# A minibinder against the response regulator PhoB

The target was a segment of PhoB (SphR), the transcriptional regulator of the phosphate regulon, from Actinomycetes.

Target sequence: MPAVRRLQLGSLTIDTGRLTVEIDDEEVHLTPTELRILMLLTEEPGNVYSREKMAYTVWGYQWAGDSRVVDVHIQRLRKKIGSTRIETVRGFGYRFAG

Starting 89-residue minibinder: DNVYDEEQLKLAARLFRKMYKIYKNGGSAEDLFKALRNAPVEEKAAFMDIFFAIAMQLGLDVKSNDSDYQLKAFAKIARIFLKRYKKLQ

The predicted pose of the binder on its target:
Amino acid sequence: MPAVRRLQLGSLTIDTGRLTVEIDDEEVHLTPTELRILMLLTEEPGNVYSREKMAYTVWGYQWAGDSRVVDVHIQRLRKKIGSTRIETVRGFGYRFAG
Amino acid sequence: DNVYDEEQLKLAARLFRKMYKIYKNGGSAEDLFKALRNAPVEEKAAFMDIFFAIAMQLGLDVKSNDSDYQLKAFAKIARIFLKRYKKLQ
């Protein structure tokens, strides 16, 4: 029996069973990588994740040699879900702020 | 499929084509990884998103250290993506 997990974070809803994201009940279409990054950041909202940690978690060490790839996906994600939900913690990485 | 915008598809296609050409010319897995490392970051980002999405759909082992496996897995994914991309043009 699969466990369906719905996270409600203000107006943002993440359904990990259906792999869907909604803002105010409107679906937002994320790529698989964007969704994995968002799910990582929202596992413990407020926790700071380094670019290297994010790249390793998403792609593994063999493929994650250029952590700047994370920045590209964060920019794309911000455009889709709003620029204030993901904060840059200068010198440390990124966190989900709401 | 529908989650990738035209820009992501174009960026990924540039790198997939470059790497697939290396593969067809007898290049090694190391040659493919070198091309990936040297690619513009935007192409890398689009490629890695699509590559991993297709690899997951096919159940391929992206953590394998076997060079022959890596080459064959890349070629399979590249053919699927490039065929799909041509149909969208």

The site on the target was mostly helical. It took in an aromatic pair, Trp59 and Trp63, a stretch bearing Asp66, Arg68, Val69, Val72, His73 and Arg76, and a loop running into a helix from His29 to Glu34. The binder laid its third helix across this surface, flanked by its N-terminus and second helix.

All structures and outcomes here were computed, so they are plausible predictions that no measurement has confirmed. In each round a script made substitutions in the best design so far, called the template.

## The third helix and its neighbours

Round 1 combined E7K, D49R and Q70L, and the modelled interface deteriorated sharply. The variant could not be placed reliably. Binder Asp49 had hydrogen-bonded to target Thr31 and Thr33, whereas Glu7 and Gln70 of the binder had little or no contact. A long, positive arginine in place of that compact acceptor was the likeliest cause, though it was not tested alone.

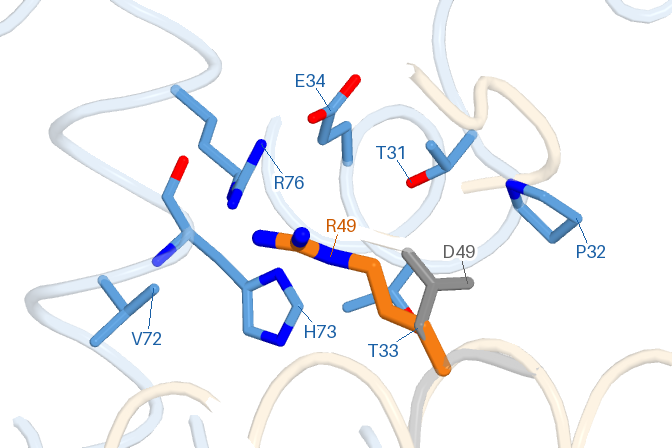
D49R laid onto the earlier pose, with the old side chain gray, the new one orange and target residues, including Thr31, Thr33 and His73, blue. In every panel, a dashed line is a polar contact in that particular model; only those that persist from model to model count as bonds in the text.

With Y4F, V41K and E42I, round 2 came out far behind in the prediction. Binder Val41 had rested against target Arg68, Val69 and Val72; lysine still reached the valines but brought a positive charge near the arginine. Binder Ile42 lost the glutamate's contact with target Val72, while Phe4 stayed against target Thr31. Charge repulsion may have been part of the cost.

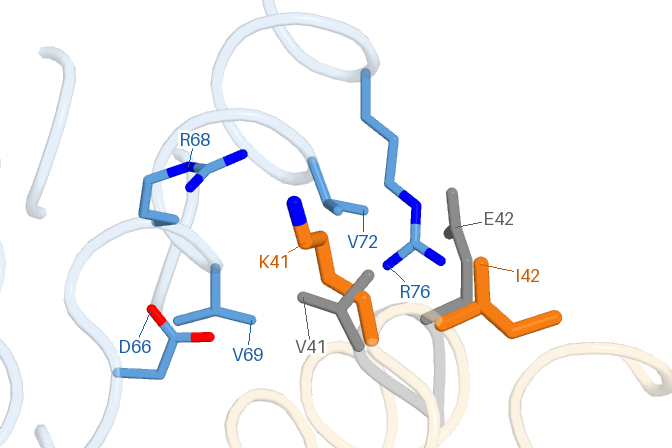
V41K and E42I beside target Arg68, Val69 and Val72.

M48L, alone in round 3, was predicted to boost binding and entered the template. Leucine met the same target residues as methionine: Trp59, Trp63 and Val69. Among other shifts, binder Phe47 gained contact with target Trp63, and binder Lys63 with target Trp59 and the Thr57 backbone. The shorter, less flexible leucine may have seated the helix better in this hydrophobic patch.

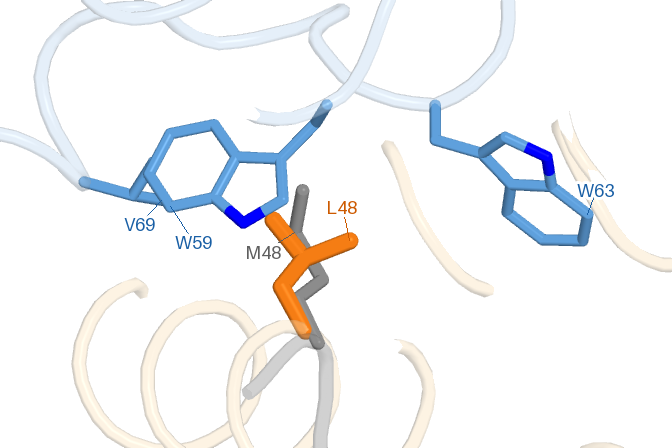
M48L among target Trp59, Trp63 and Val69.

Round 4 brought Y4Q, F33V and A45E, which were predicted to diminish binding greatly. No dependable binding mode emerged. Binder Ala45 had sat against target Val72 and His73, its backbone hydrogen-bonded to the histidine, so a glutamate there probably lacked room. The aromatic rings facing target Thr31 and Trp63 went at the same time and may also have mattered.

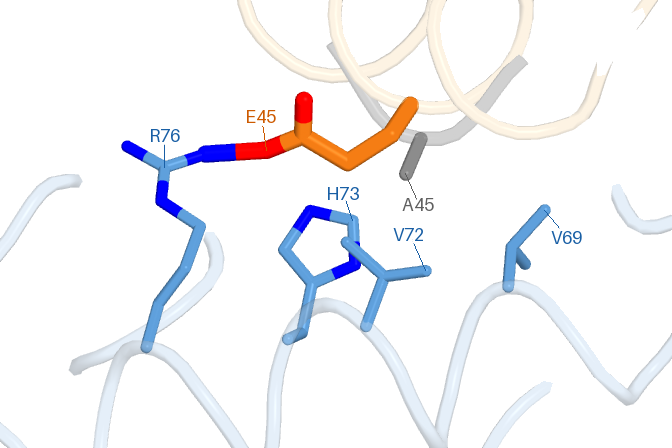
A45E with target Val69, Val72, His73 and Arg76.

In round 5, V41L left the prediction essentially unchanged, and the template kept valine. Leucine preserved the contacts with target Val69 and Val72 and reached Arg68 too, while binder Lys44 came near that like-charged arginine. The position seemed to tolerate an extra carbon without profiting from it.

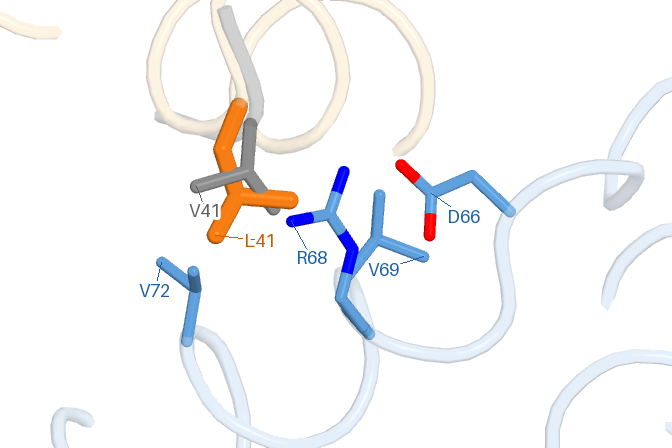
V41L near target Arg68, Val69 and Val72.

## The N-terminal edge and the tryptophan patch

Round 6 tested Y4F by itself, and it came out behind in the prediction. Either ring lay against target Thr31, but in the variant binder Ala45 no longer nestled against target His73. The tyrosine hydroxyl appeared useful, although no hydrogen bond to the target explained why.

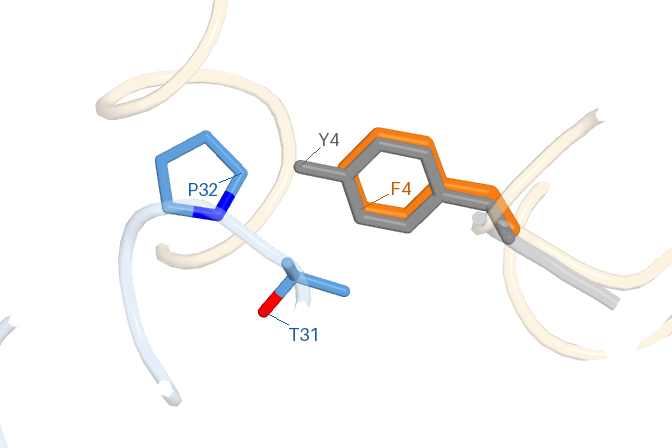
Y4F next to target Thr31 and Pro32.

The substitutions of round 7 were L36V, A45F and K63T, and the modelled interface deteriorated badly. Binder Val36 still touched target Trp63, and Phe45 extended to target Arg76, but the binder's Gln8 and Val41 lost target Arg76 and Val69, respectively. Binder Thr63 kept target Gly60 while giving up Trp59 and the Thr57 backbone. A bulky ring at position 45 could have disturbed the helix's seating, though its share could not be separated.

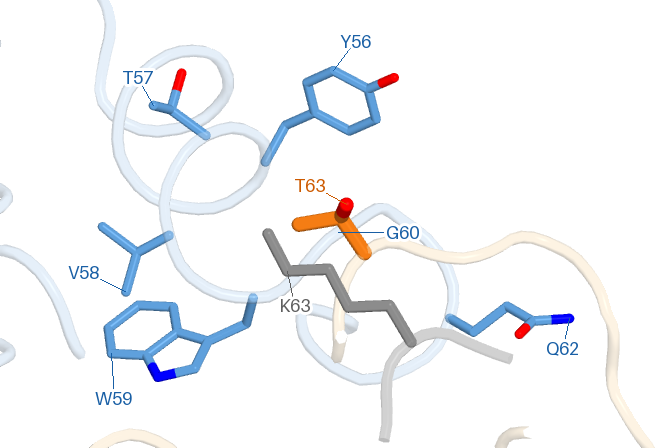
K63T alongside target Thr57, Trp59 and Gly60.

E7F, in round 8, was predicted to diminish binding. Neither side chain at this first-helix position engaged the target consistently, so the contacts did not explain the result. Trading a charged, helix-friendly residue for a hydrophobic ring may have affected the binder itself.

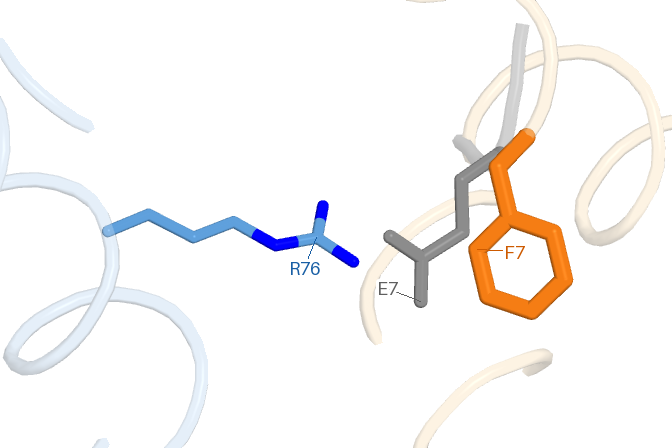
E7F shown with target Arg76.

Round 9 introduced D1S, A29F and S67K; the modelled interface improved, and all three were carried forward. None of the old residues had a lasting target contact. Now binder Ser1 grazed target His29 and binder Phe29 brushed target Gln62 and Trp63, while the binder's Lys67 stayed clear. Binder Val41 also regained target Arg68. Another ring near the tryptophan was a plausible benefit, but such light contacts could not settle the credit.

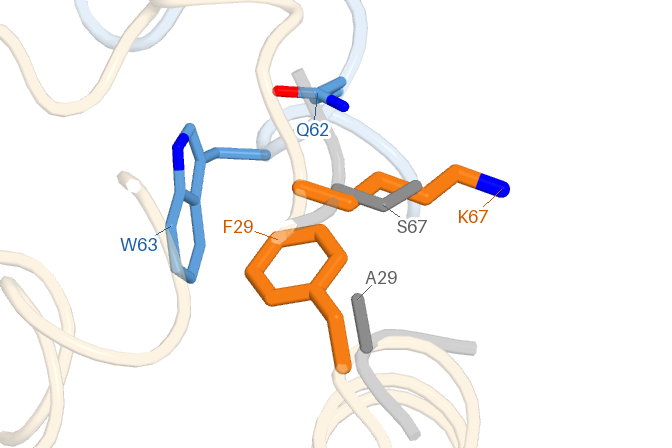
A29F and S67K with target Gln62 and Trp63.

F33W, A45D and L48I put round 10 far behind in the prediction. The binder no longer took up a well-defined position. As in round 4, an acid had replaced the alanine facing target Val72 and His73, where burying a charge would be costly. The other two substitutions reshaped the surface around target Trp63 and could have added to the damage.

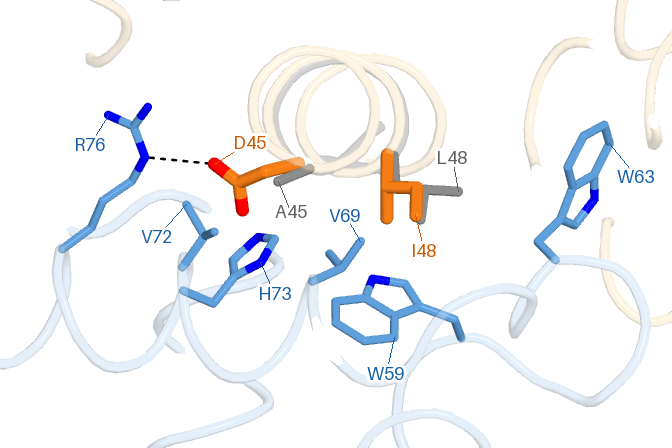
A45D and L48I facing target Trp59, Trp63, Val72 and His73.

Round 11 made the single substitution L48F, which was predicted to diminish binding severely. Phenylalanine still met target Trp59, Trp63 and Val69, but contacts shifted elsewhere: binder Val3 left target Leu30, binder Phe33 left target Gln62, and target Arg76 switched its salt bridge from binder Asp5 to Asp49. With leucine ahead of both methionine and phenylalanine, this patch appeared to select for shape as well as hydrophobicity.

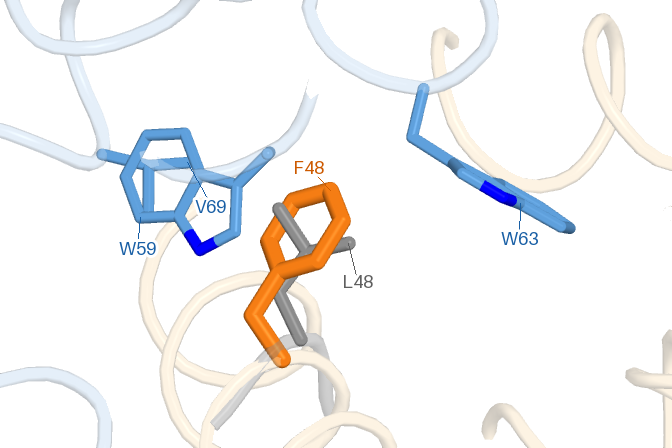
L48F amid target Trp59, Trp63 and Val69.

## The threonine loop and the Arg76 rim

Round 12, with V3P, L36F and A46S, came out ahead in the prediction and became the template. Binder Pro3 kept valine's contacts with target His29, Leu30 and Thr31 and added a backbone hydrogen bond to Lys80. Binder Phe36 took over leucine's place on target Trp63. Binder Ser46, where alanine had been idle, hydrogen-bonded to target Arg76, which lost its salt bridge with binder Asp5. A stiffer loop, aromatic packing and the new polar bonds could each have helped.

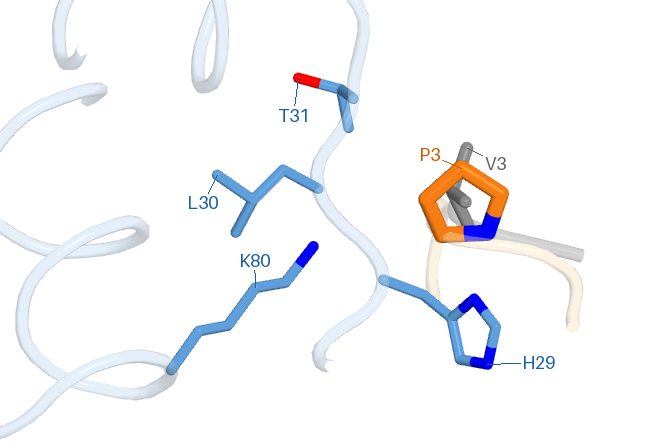
V3P by target His29, Leu30, Thr31 and Lys80.

E42L in round 13 drew level with the template in the prediction and was not kept. Binder Glu42 had only skimmed target Val72 and Arg76, whereas leucine settled against the valine. Any gain in packing was perhaps offset by losing an acid near the arginine.

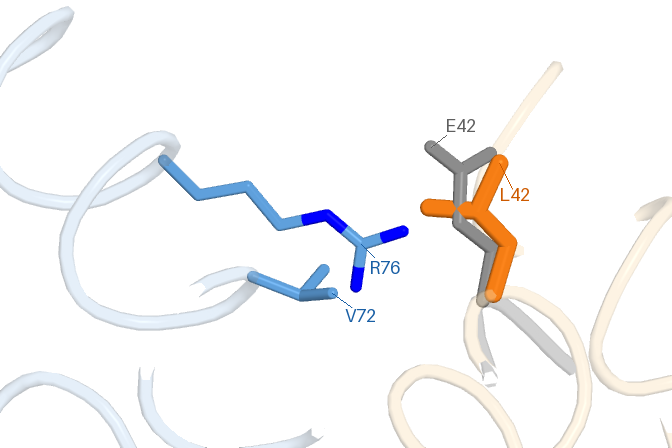
E42L opposite target Val72 and Arg76.

When round 14 joined F36M, E42L and S46N, the modelled interface deteriorated. Locally little was lost: binder Met36 touched target Trp63, Leu42 met target Val72, and Asn46 still bonded to target Arg76. However, binder Pro3 let go of target Leu30 and Lys80. Since E42L alone had been neutral, suspicion fell on the missing ring at 36 or the larger side chain at 46.

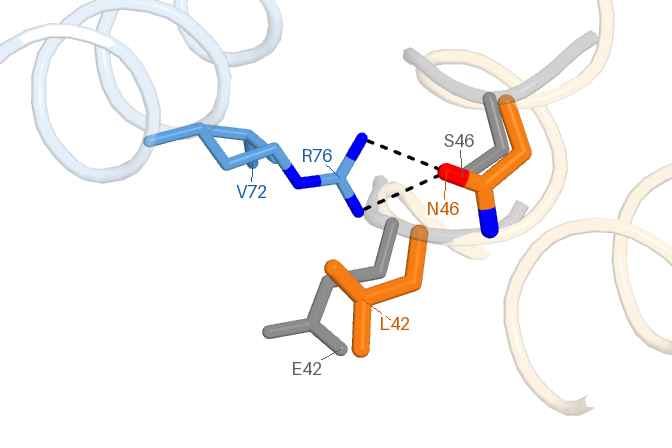
E42L and S46N with target Val72 and Arg76.

Round 15 tried P3I, Q8D and K44M, a set predicted to diminish binding. Of proline's target partners, binder Ile3 retained only Thr31. Binder Asp8 turned glutamine's contact with target Arg76 into a salt bridge, but binder Met44 forfeited lysine's bridge to target Asp66. The new ion pair apparently did not make up for the losses.

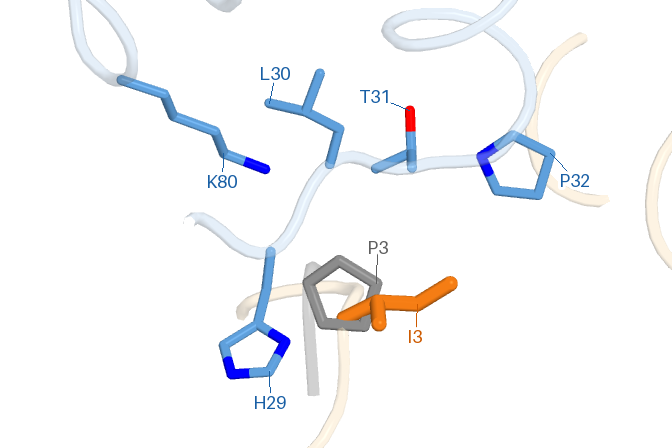
P3I near target His29, Leu30, Thr31 and Lys80.

With F29I, F33L and D49F in round 16, the modelled interface deteriorated steeply. Binder Phe49 lay against target Thr31 and His73 but could not reproduce aspartate's hydrogen bonds to the threonines. Binder Ile29 fell away from target Gln62 and Trp63, though binder Leu33 still reached both. Together with round 1, this suggested a need for aspartate at 49, although two rings had also been removed.

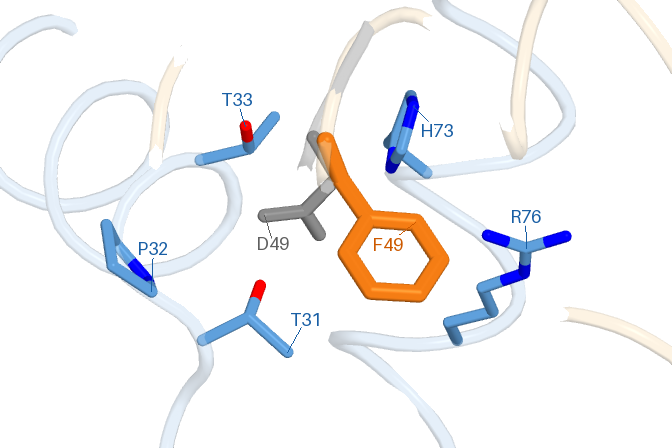
D49F beside target Thr31, Thr33 and His73.

L11F, in round 17, made no appreciable difference to the prediction, and the template stood. Leucine and phenylalanine alike made only glancing contact with target Arg76, so this first-helix position was probably too peripheral for the added bulk to count.

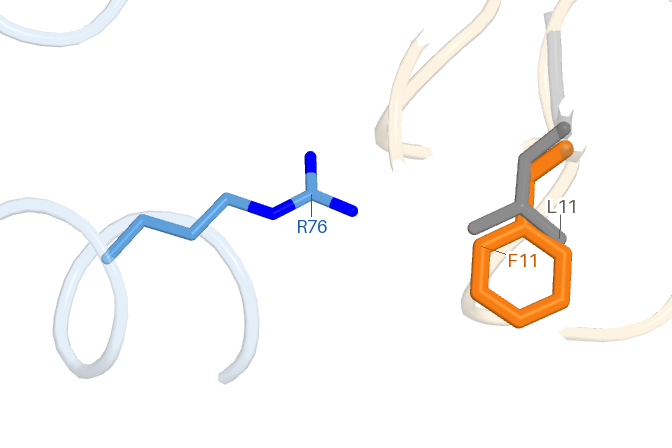
L11F shown with target Arg76.

## The surface around Val69

Round 18 combined V41S, L48Y and F52P and came out far behind in the prediction. No trustworthy complex was obtained. Binder Val41 had covered target Val69 and Val72, and binder Leu48 and Phe52 both target tryptophans. Each substitution was a plausible culprit: serine removed hydrophobic surface, tyrosine put a ring where phenylalanine had fared poorly, and proline threatened the third helix.

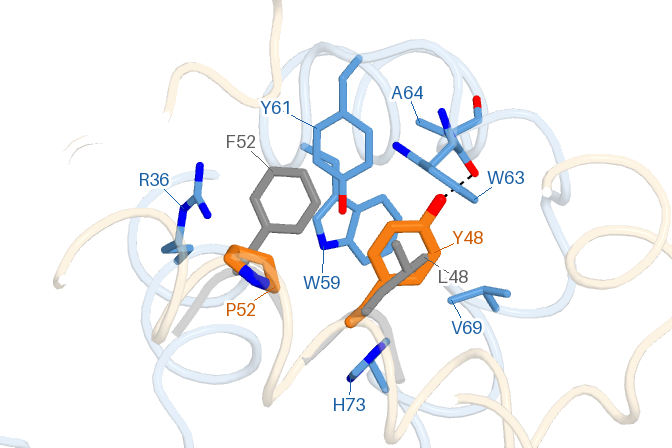
L48Y and F52P with target Trp59, Trp63 and Val69.

F33Y, V41F and E42V, in round 19, were predicted to diminish binding. Binder Tyr33 gained a hydrogen bond to the backbone of target Gln62, and binder Val42 touched target Val72. Binder Phe41, however, lay against target Asp66 and Arg68 and left the two valines, while binder Leu48 lost target Val69. The ring at 41 may have been too large for a spot that had accepted valine or leucine.

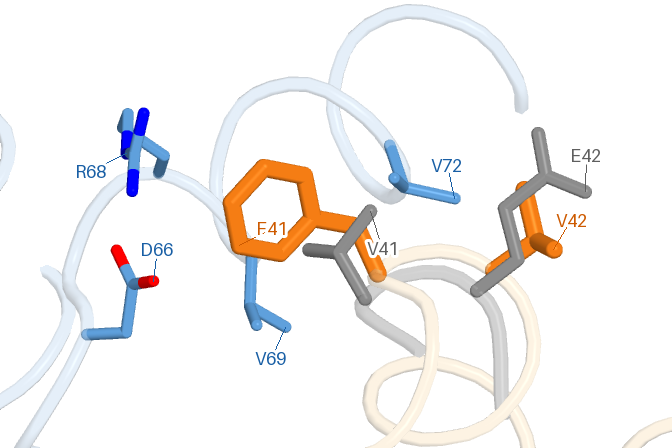
V41F and E42V near target Asp66, Arg68, Val69 and Val72.

## The interface as a whole

The best design was the template from round 12, which came out far ahead of the start in the prediction. It carried D1S, V3P, A29F, L36F, A46S, M48L and S67K.

Final sequence: SNPYDEEQLKLAARLFRKMYKIYKNGGSFEDLFKAFRNAPVEEKASFLDIFFAIAMQLGLDVKSNDKDYQLKAFAKIARIFLKRYKKLQ

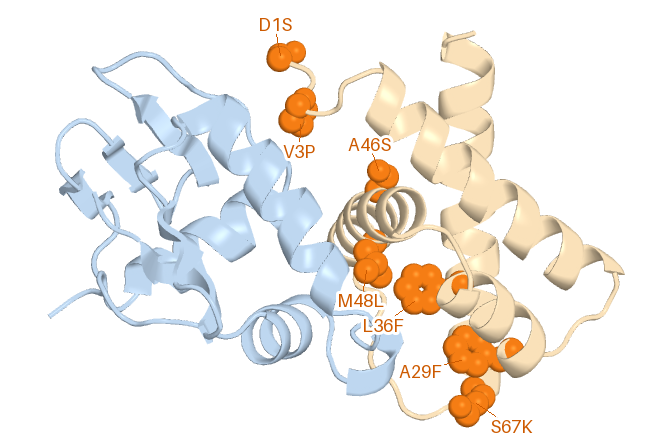
The final complex, with the target pale blue, the binder pale orange and side chains that differ from the start as orange spheres.

The predictions favored a hydrophobic cradle for target Trp63, built from binder phenylalanines 29, 33, 36, 47, 51 and 52, with binder Leu48 fitted against target Trp59, Trp63 and Val69. Along the binder's third helix they favored a modest aliphatic residue at 41, alanine at 45 against target Val72 and His73, and matched polar partners: Lys44 for target Asp66, Ser46 for target Arg76, and Asp49 for target Thr31 and Thr33. At the binder's N-terminus, Pro3 and Tyr4 suited the target's loop, while binder positions 11 and 42 allowed some latitude.

They disfavored a ring at binder position 48, charge or bulk at 45, lysine or a ring at 41, proline within the third helix, phenylalanine at 7, and loss of Asp49 or the Tyr4 hydroxyl. Of these, only the lessons at 4, 7 and 48 rested on single substitutions; the others were inferred from combinations.